# Side-chain changes in a minibinder against a plasmid stabilization protein

The starting design is a 94-residue helical minibinder that lies against the helices and a short strand of its target, a plasmid stabilization protein from Pseudomonadota.

Target sequence: MDLYFSPVAQLELDEAFAYLEDEETGLGYRFTADVDEALRRIQIYPQAWHPLGCNLRRCHLKHFRYGVIYRIHGGHAEVIAIAHDSRRLGYWRDRLDAK

Starting design: NKFEMSEEHLEQLKALARKFIKEAKTPKAKETFELLLALVEKAEAADASAHFRLYLRIRAFAKYLFRKAGEEKDKEQAKEFLELLERVLEEARQ

This is the structural model for those sequences.
Amino acid sequence: MDLYFSPVAQLELDEAFAYLEDEETGLGYRFTADVDEALRRIQIYPQAWHPLGCNLRRCHLKHFRYGVIYRIHGGHAEVIAIAHDSRRLGYWRDRLDAK
Amino acid sequence: NKFEMSEEHLEQLKALARKFIKEAKTPKAKETFELLLALVEKAEAADASAHFRLYLRIRAFAKYLFRKAGEEKDKEQAKEFLELLERVLEEARQ
């Protein structure tokens, strides 16, 4: 299944990378490797991950306290957020109206 | 709808990364371009289904270097790499 990233999700990916790489050289690299693996799992098994309602799902990263929030639309997976576990649940819901 | 980097795209990215590895002014910039080269080579060896995920990783590194580089040369080279990535994105989605 093909992947799309919303502009805000792209920004969150970049911001998380920068935060982690500032904390320790190499953490950003490992973070993007975890994101890559999560995205691969979503592409292969798009309906296997935790449902959130409203056609949304979350796939957690293996080694980082982040989740990939996505939906399946038009035969592809659209990433809505790269959400740190400390963020308020559902803070990304208003992004659905920006369609 | 499909994202696929062509053989020409991959060669352009590798060539630019190799140039910037040689010209890097700081060990951090050199290391970053070495990682970028490794990711491009991984994309070259992988099925096209992996290209967009690897593109995202490559872009994140280049963007970080551009924002954090203290040396003007390293910053200019990161910007040049990002510009090539943008052209690749536009062409890979045709």
């Amino acid at each position: 299944m093909d992947l799309y990233f919303s502009p805000v999700a792209q920004l969150e990916l970049d911001e998380a990378f920068a935060y982690l790489e500032d904390e320790e050289t190499g953490l950003g690299y490992r973070f993007t490797a975890d994101v890559d693996e999560a995205l691969r799992r979503i592409q292969i098994y798009p309906q296997a991950w935790h449902p959130l309602g409203c056609n949304l799902r979350r796939c957690h990263l293996k080694h980082f306290r982040y989740g990939v929030i996505y939906r399946i639309h038009g035969g592809h997976a659209e990433v809505i957020a790269i959400a740190h576990d400390s963020r308020r649940l559902g803070y990304w819901r208003d992004r659905l109206d920006a369609k | 709808n499909k994202f696929e980097m062509s053989e020409e795209h991959l060669e352009q990215l590798k060539a630019l990364a190799r140039k910037f590895i040689k010209e890097a002014k700081t060990p951090k910039a050199k290391e970053t371009f070495e990682l970028l080269l490794a990711l491009v080579e991984k994309a070259e060896a992988a099925d096209a289904s992996a290209h967009f995920r690897l593109y995202l990783r490559i872009r994140a590194f280049a963007k970080y270097l551009f924002r954090k580089a203290g040396e003007e040369k390293d910053k200019e080279q990161a910007k040049e790499f990002l510009e090539l990535l943008e052209r690749v994105l536009e062409e890979a989605r045709q």

The binder's helix 3 supplies most of the interface. At one end, its F52 and L56 rest on the target's strand while R53 and R57 reach target D36. Further along, its A60, F61 and Y64 gather around target F17, and basic side chains pair with target D14 and D22. Helix 2 adds contacts from the side.

All structures and outcomes here are computed, not measured, with each effect judged by comparing predicted interfaces.

## Step 1: K28L

Binder K28, in helix 2, forms a salt bridge with target E21. With K28L, predicted affinity for the target falls sharply, and the starting design remains the running best.

Leucine finds no lasting contact, and binder R53 and Y64 lose their packing against target L3 and D22, respectively. Removing a positive charge beside an acidic patch may contribute, though the salt bridge alone need not explain so large a drop.

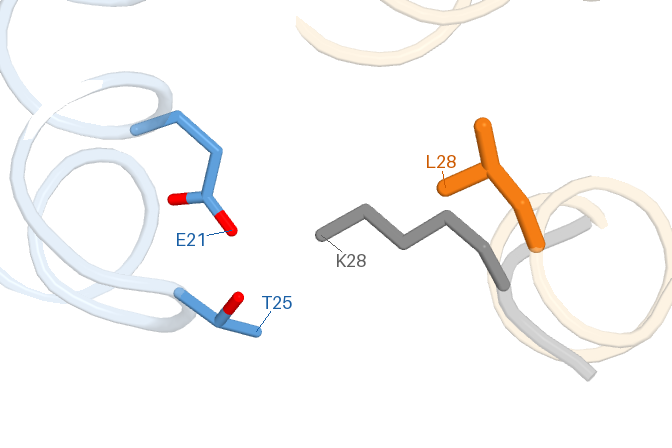
K28L near target E21 and T25, with the old side chain in gray, the new one in orange and target residues in blue. Only one of the repeated predictions is pictured each time, with dashes for its possible hydrogen bonds; the text goes by what most predictions agree on, which may be fewer bonds.

## Step 2: A60Y

Binder A60, midway along helix 3, touches target F17. The change under evaluation is A60Y, and the result is a far looser predicted binder than the running best. Alanine stays.

The variant cannot be placed on the target with confidence, so its contacts are unknown. A tyrosine ring is probably too large for the space between the helices.

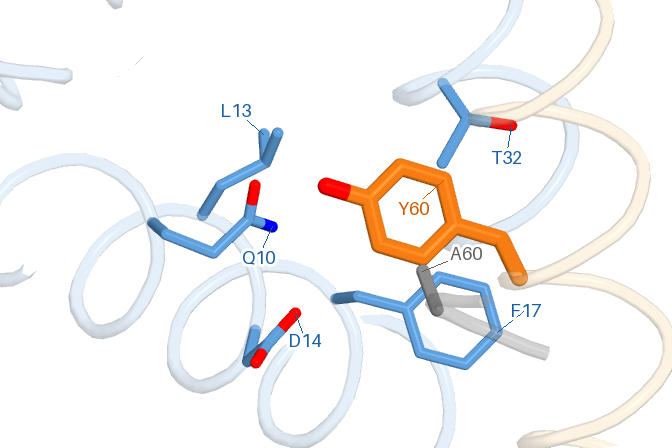
A60Y with target Q10, L13, D14, F17 and T32.

## Step 3: F61I

Binder F61, in helix 3, lies against target F17 and Y29. The F61I change boosts predicted affinity and joins the running best.

Isoleucine touches the same two rings, and a compact, branched side chain may fit them better than another ring does. The gain comes although binder K28 loses its salt bridge to target E21 and binder R57 its hydrogen bond to target T32, so neither link appears essential.

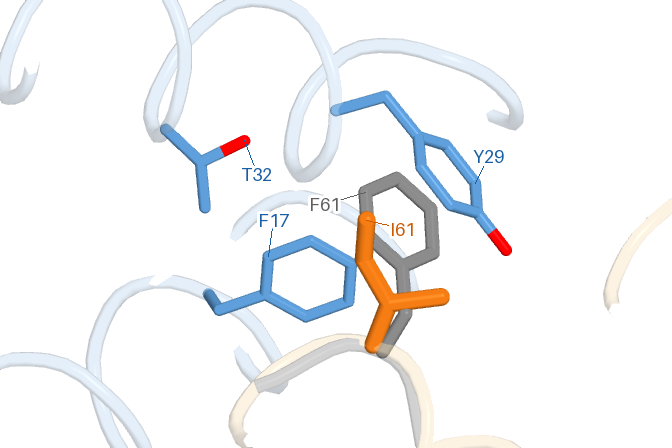
F61I beside target F17, Y29 and T32.

## Step 4: Y64N

Binder Y64, in helix 3, covers target F17, A18 and E21 and hydrogen-bonds to D22. With Y64N, modelled affinity drops steeply, so tyrosine is retained.

Asparagine reaches only F17. Binder R67 gains a contact with target A18, but binder R53, R57 and R59 each lose some packing. The short amide probably cannot replace a ring that covers a broad surface while holding a hydroxyl out to an acid.

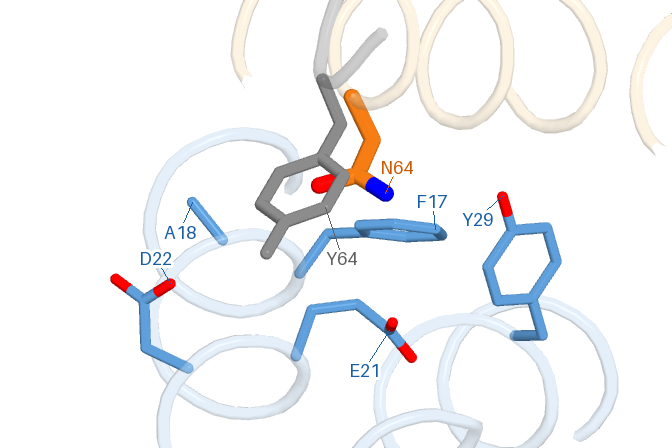
Y64N with target F17, A18, E21, D22 and Y29.

## Step 5: F52H

Binder F52, early in helix 3, rests on L3, Y4 and F5 of the target's strand. When F52H is evaluated, the design is predicted to bind more loosely than the running best, and the change is dropped.

Histidine keeps only the Y4 contact. Binder R53 also leaves target L3, while binder L56 picks up target Q10. The smaller, more polar ring is likely a poorer partner for the nonpolar L3 and F5.

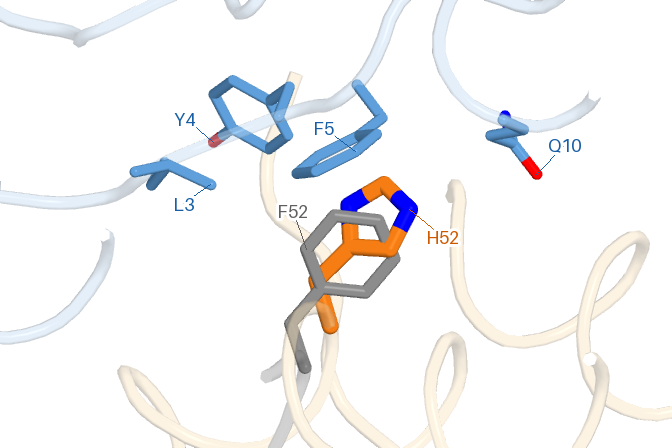
F52H alongside target L3, Y4, F5 and Q10.

## Step 6: R57D

Binder R57, in helix 3, stretches across target T32, A33 and D36. The R57D change severely compromises computed affinity and is discarded.

The binder shifts, leaving the aspartate against target Y29. Binder K28 and E31 make new hydrogen bonds to target T25, but binder L35, S49 and F52 lose contacts. A short acid probably both gives up arginine's reach and is repelled by target D36.

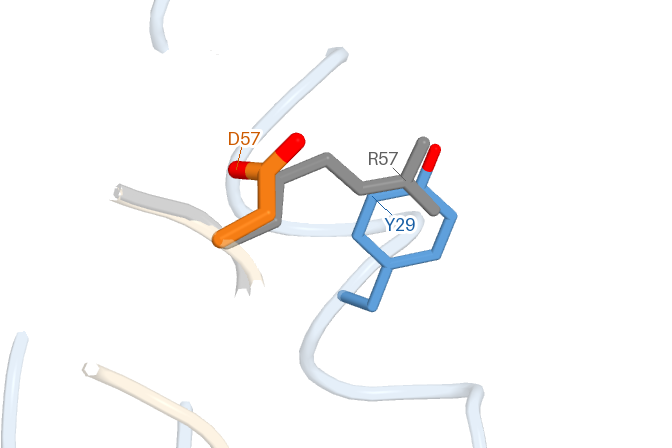
R57D near target Y29, with the old binder laid onto the new pose.

## Step 7: K68Y

Binder K68, late in helix 3, makes a salt bridge with target D22. With K68Y, predicted affinity falls a long way, and lysine stays.

Tyrosine still hydrogen-bonds to D22, which suggests that a neutral donor cannot stand in for the positive charge. Binder R53 and R57 also lose packing against target L3 and D36, respectively.

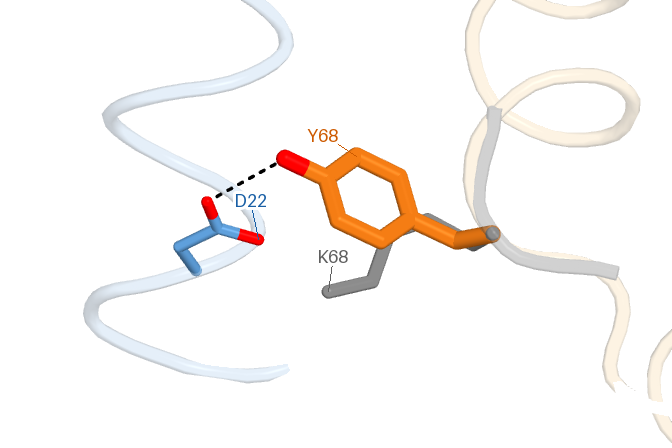
K68Y next to target D22.

## Step 8: A60V

Binder A60 meets target F17 with a lone methyl group. Here A60V is evaluated, and it gives a tighter predicted binder than the running best. It is carried forward with F61I.

Valine touches target L13 and D14 as well as F17. It seems to fill a hollow that alanine leaves partly empty and tyrosine overfills. That apparently outweighs binder R59 losing its packing against target Q10 and its salt bridge to D14.

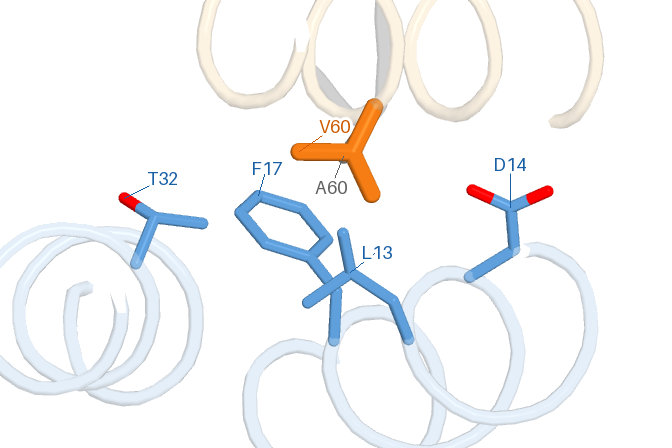
A60V among target L13, D14, F17 and T32.

## Step 9: N1S

Binder N1, in the loop that begins the chain, only grazes target D2 and H76. With N1S, expected affinity stays about where it was, and the running best is unchanged.

Serine just brushes H76. Such a marginal contact probably contributes little with either polar side chain.

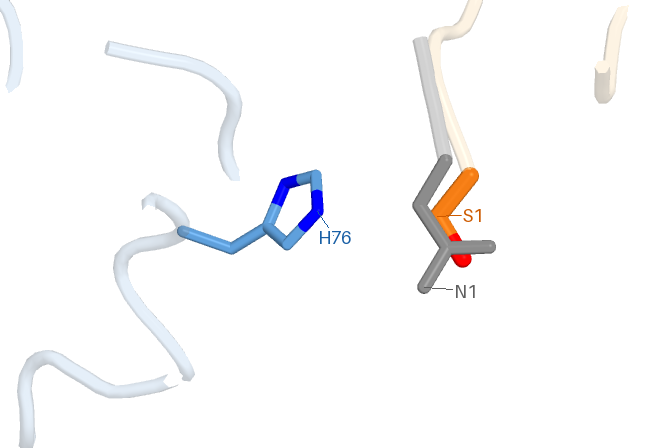
N1S near target H76.

## Step 10: R67S

Binder R67, in helix 3, forms a salt bridge with target D22. The R67S change largely spares predicted affinity, but is not adopted.

Serine makes no stable contact with the target. The arginine's bridge may be redundant, since binder Y64 and K68 also engage D22.

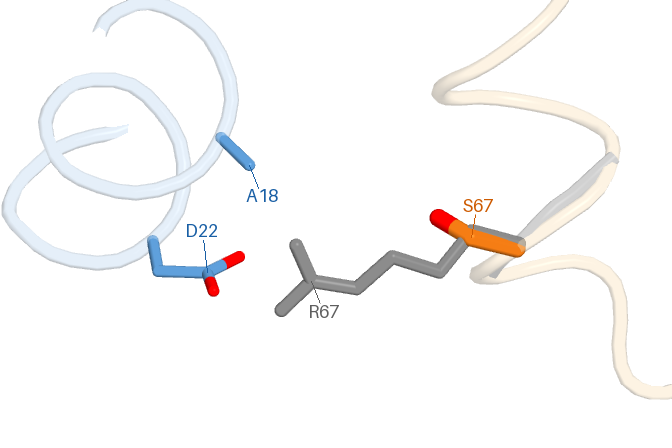
R67S with target A18 and D22.

## Step 11: R93H

Binder R93, in helix 4, has no consistent contact with the target. On evaluation, the R93H design is modelled to bind about as tightly as the running best, which keeps its arginine.

Histidine also stays clear of the interface, the likely reason that the change matters so little.

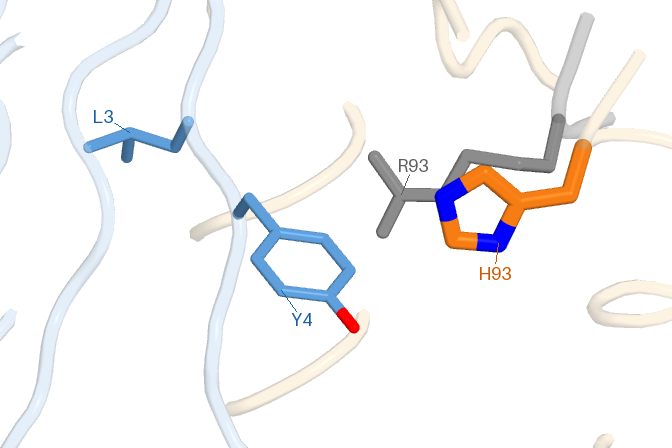
R93H, with target L3 and Y4 drawn.

## Step 12: L56V

Binder L56, in helix 3, leans on target F5. The L56V change leaves computed affinity essentially intact, and leucine remains.

Valine still reaches F5. This contact appears to tolerate a somewhat shorter nonpolar side chain.

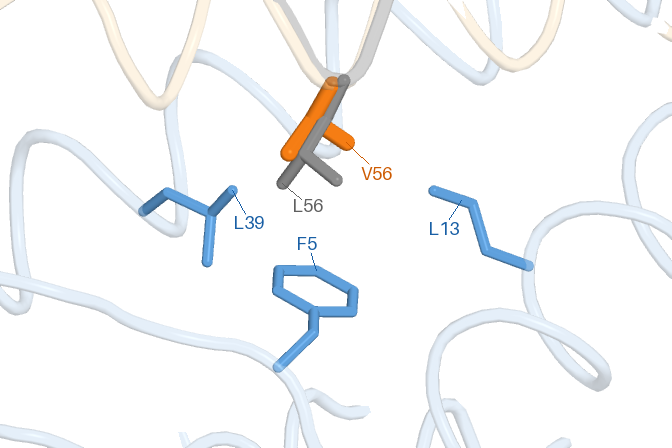
L56V beside target F5, L13 and L39.

## Step 13: R67M

Binder R67 still pairs with target D22. With R67M, predicted affinity holds roughly level, and the change is not kept.

Methionine finds no steady partner. Binder R59 meanwhile trades a hydrogen bond to target Q10 for a salt bridge with D14. Together with the serine result, this suggests that position 67 needs neither charge nor length.

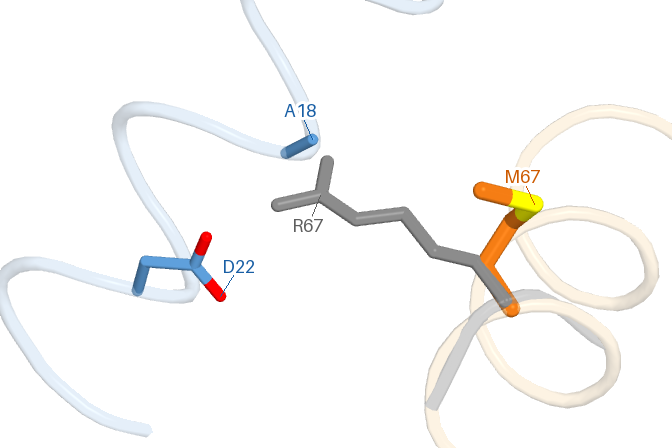
R67M with target A18 and D22.

## Step 14: L35F

Binder L35, in helix 2, sits against target Y29. The change evaluated is L35F, and the result is predicted to bind more tightly than the running best. It is kept alongside F61I and A60V.

Phenylalanine also meets Y29, and binder R57 regains its hydrogen bond to target T32. The broader aromatic surface may cover the tyrosine better, and the restored bond may help too.

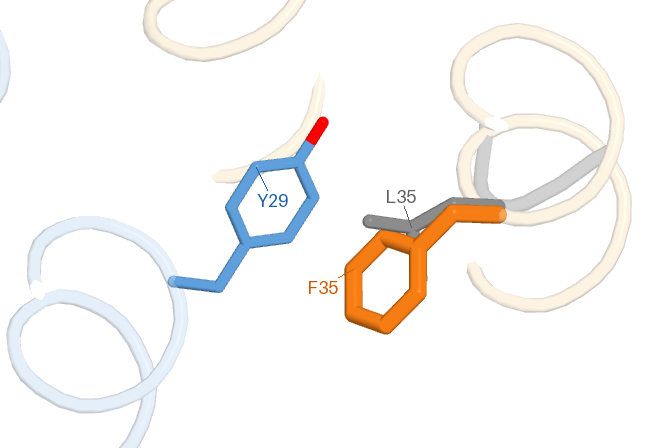
L35F next to target Y29.

## Step 15: Y64I

Binder Y64 continues to span target F17, A18 and E21, with a hydrogen bond to D22. The Y64I change heavily compromises modelled affinity and is rejected.

Isoleucine keeps F17 and A18 but misses E21 and D22, and binder R53 loses its packing against target Q43. Since polar and nonpolar replacements both fare badly, the position probably needs tyrosine's combination of ring, reach and hydroxyl.

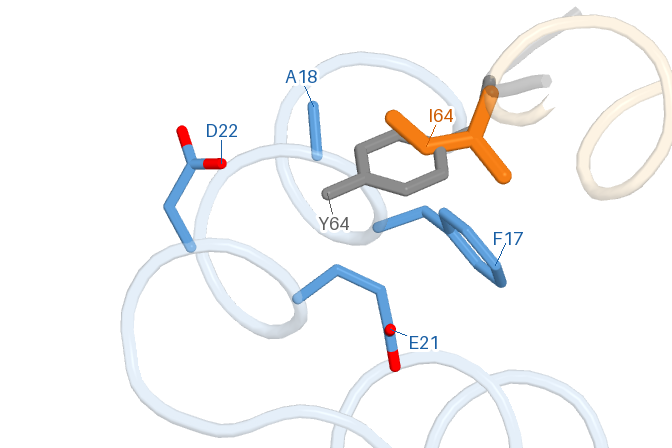
Y64I with target F17, A18, E21 and D22.

## Step 16: N1S

In the running best, the backbone of binder N1 hydrogen-bonds to target Y4. With N1S, predicted affinity hardly moves, so asparagine stays.

Serine loses that bond and only skims target D2. The chain end is probably mobile, and its contacts worth little.

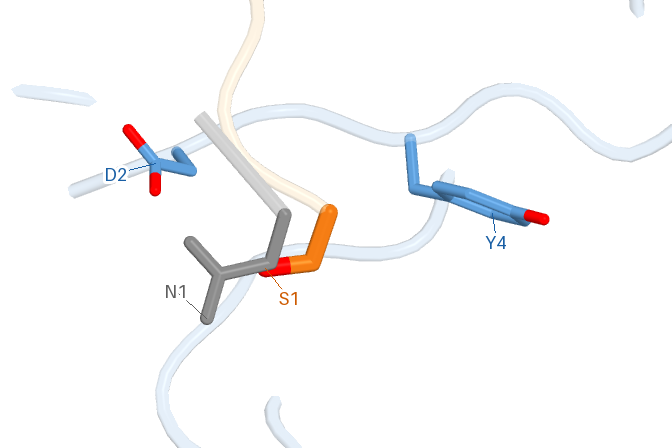
N1S near target D2 and Y4.

## The best design

The best design combines L35F, A60V and F61I: NKFEMSEEHLEQLKALARKFIKEAKTPKAKETFEFLLALVEKAEAADASAHFRLYLRIRVIAKYLFRKAGEEKDKEQAKEFLELLERVLEEARQ

It is predicted to bind far better than the starting design, and its interface is modelled with confidence.

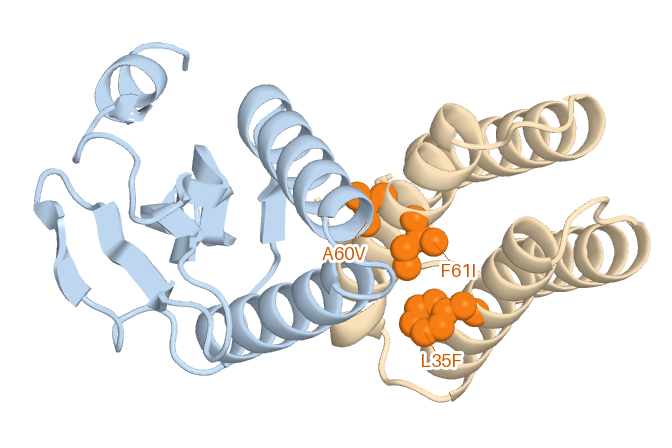
The final complex, with the target in pale blue, the binder in pale orange and the side chains changed by L35F, A60V and F61I as orange spheres.

## What this target wants from a binder

The predictions favor a helix with a closely fitted nonpolar center over target F17 and Y29. That means valine at binder position 60 and isoleucine at 61, supported by phenylalanine at 35 on the neighboring helix. On either side, they favor phenylalanine at 52 for the target's strand, and tyrosine at 64 to span target F17 to D22.

Around this center, the target's acids favor long, basic side chains: binder R57 near target D36, K68 at target D22 and, for less clear reasons, K28. Binder R53 and K63 also form salt bridges, but their importance is untested. Binder positions 1, 67 and 93 tolerate the replacements tried, and 56 accepts leucine or valine.

The predictions argue against a bulky ring at binder position 60, an acid at 57, histidine at 52, shorter side chains at 64, and uncharged replacements at 28 or 68.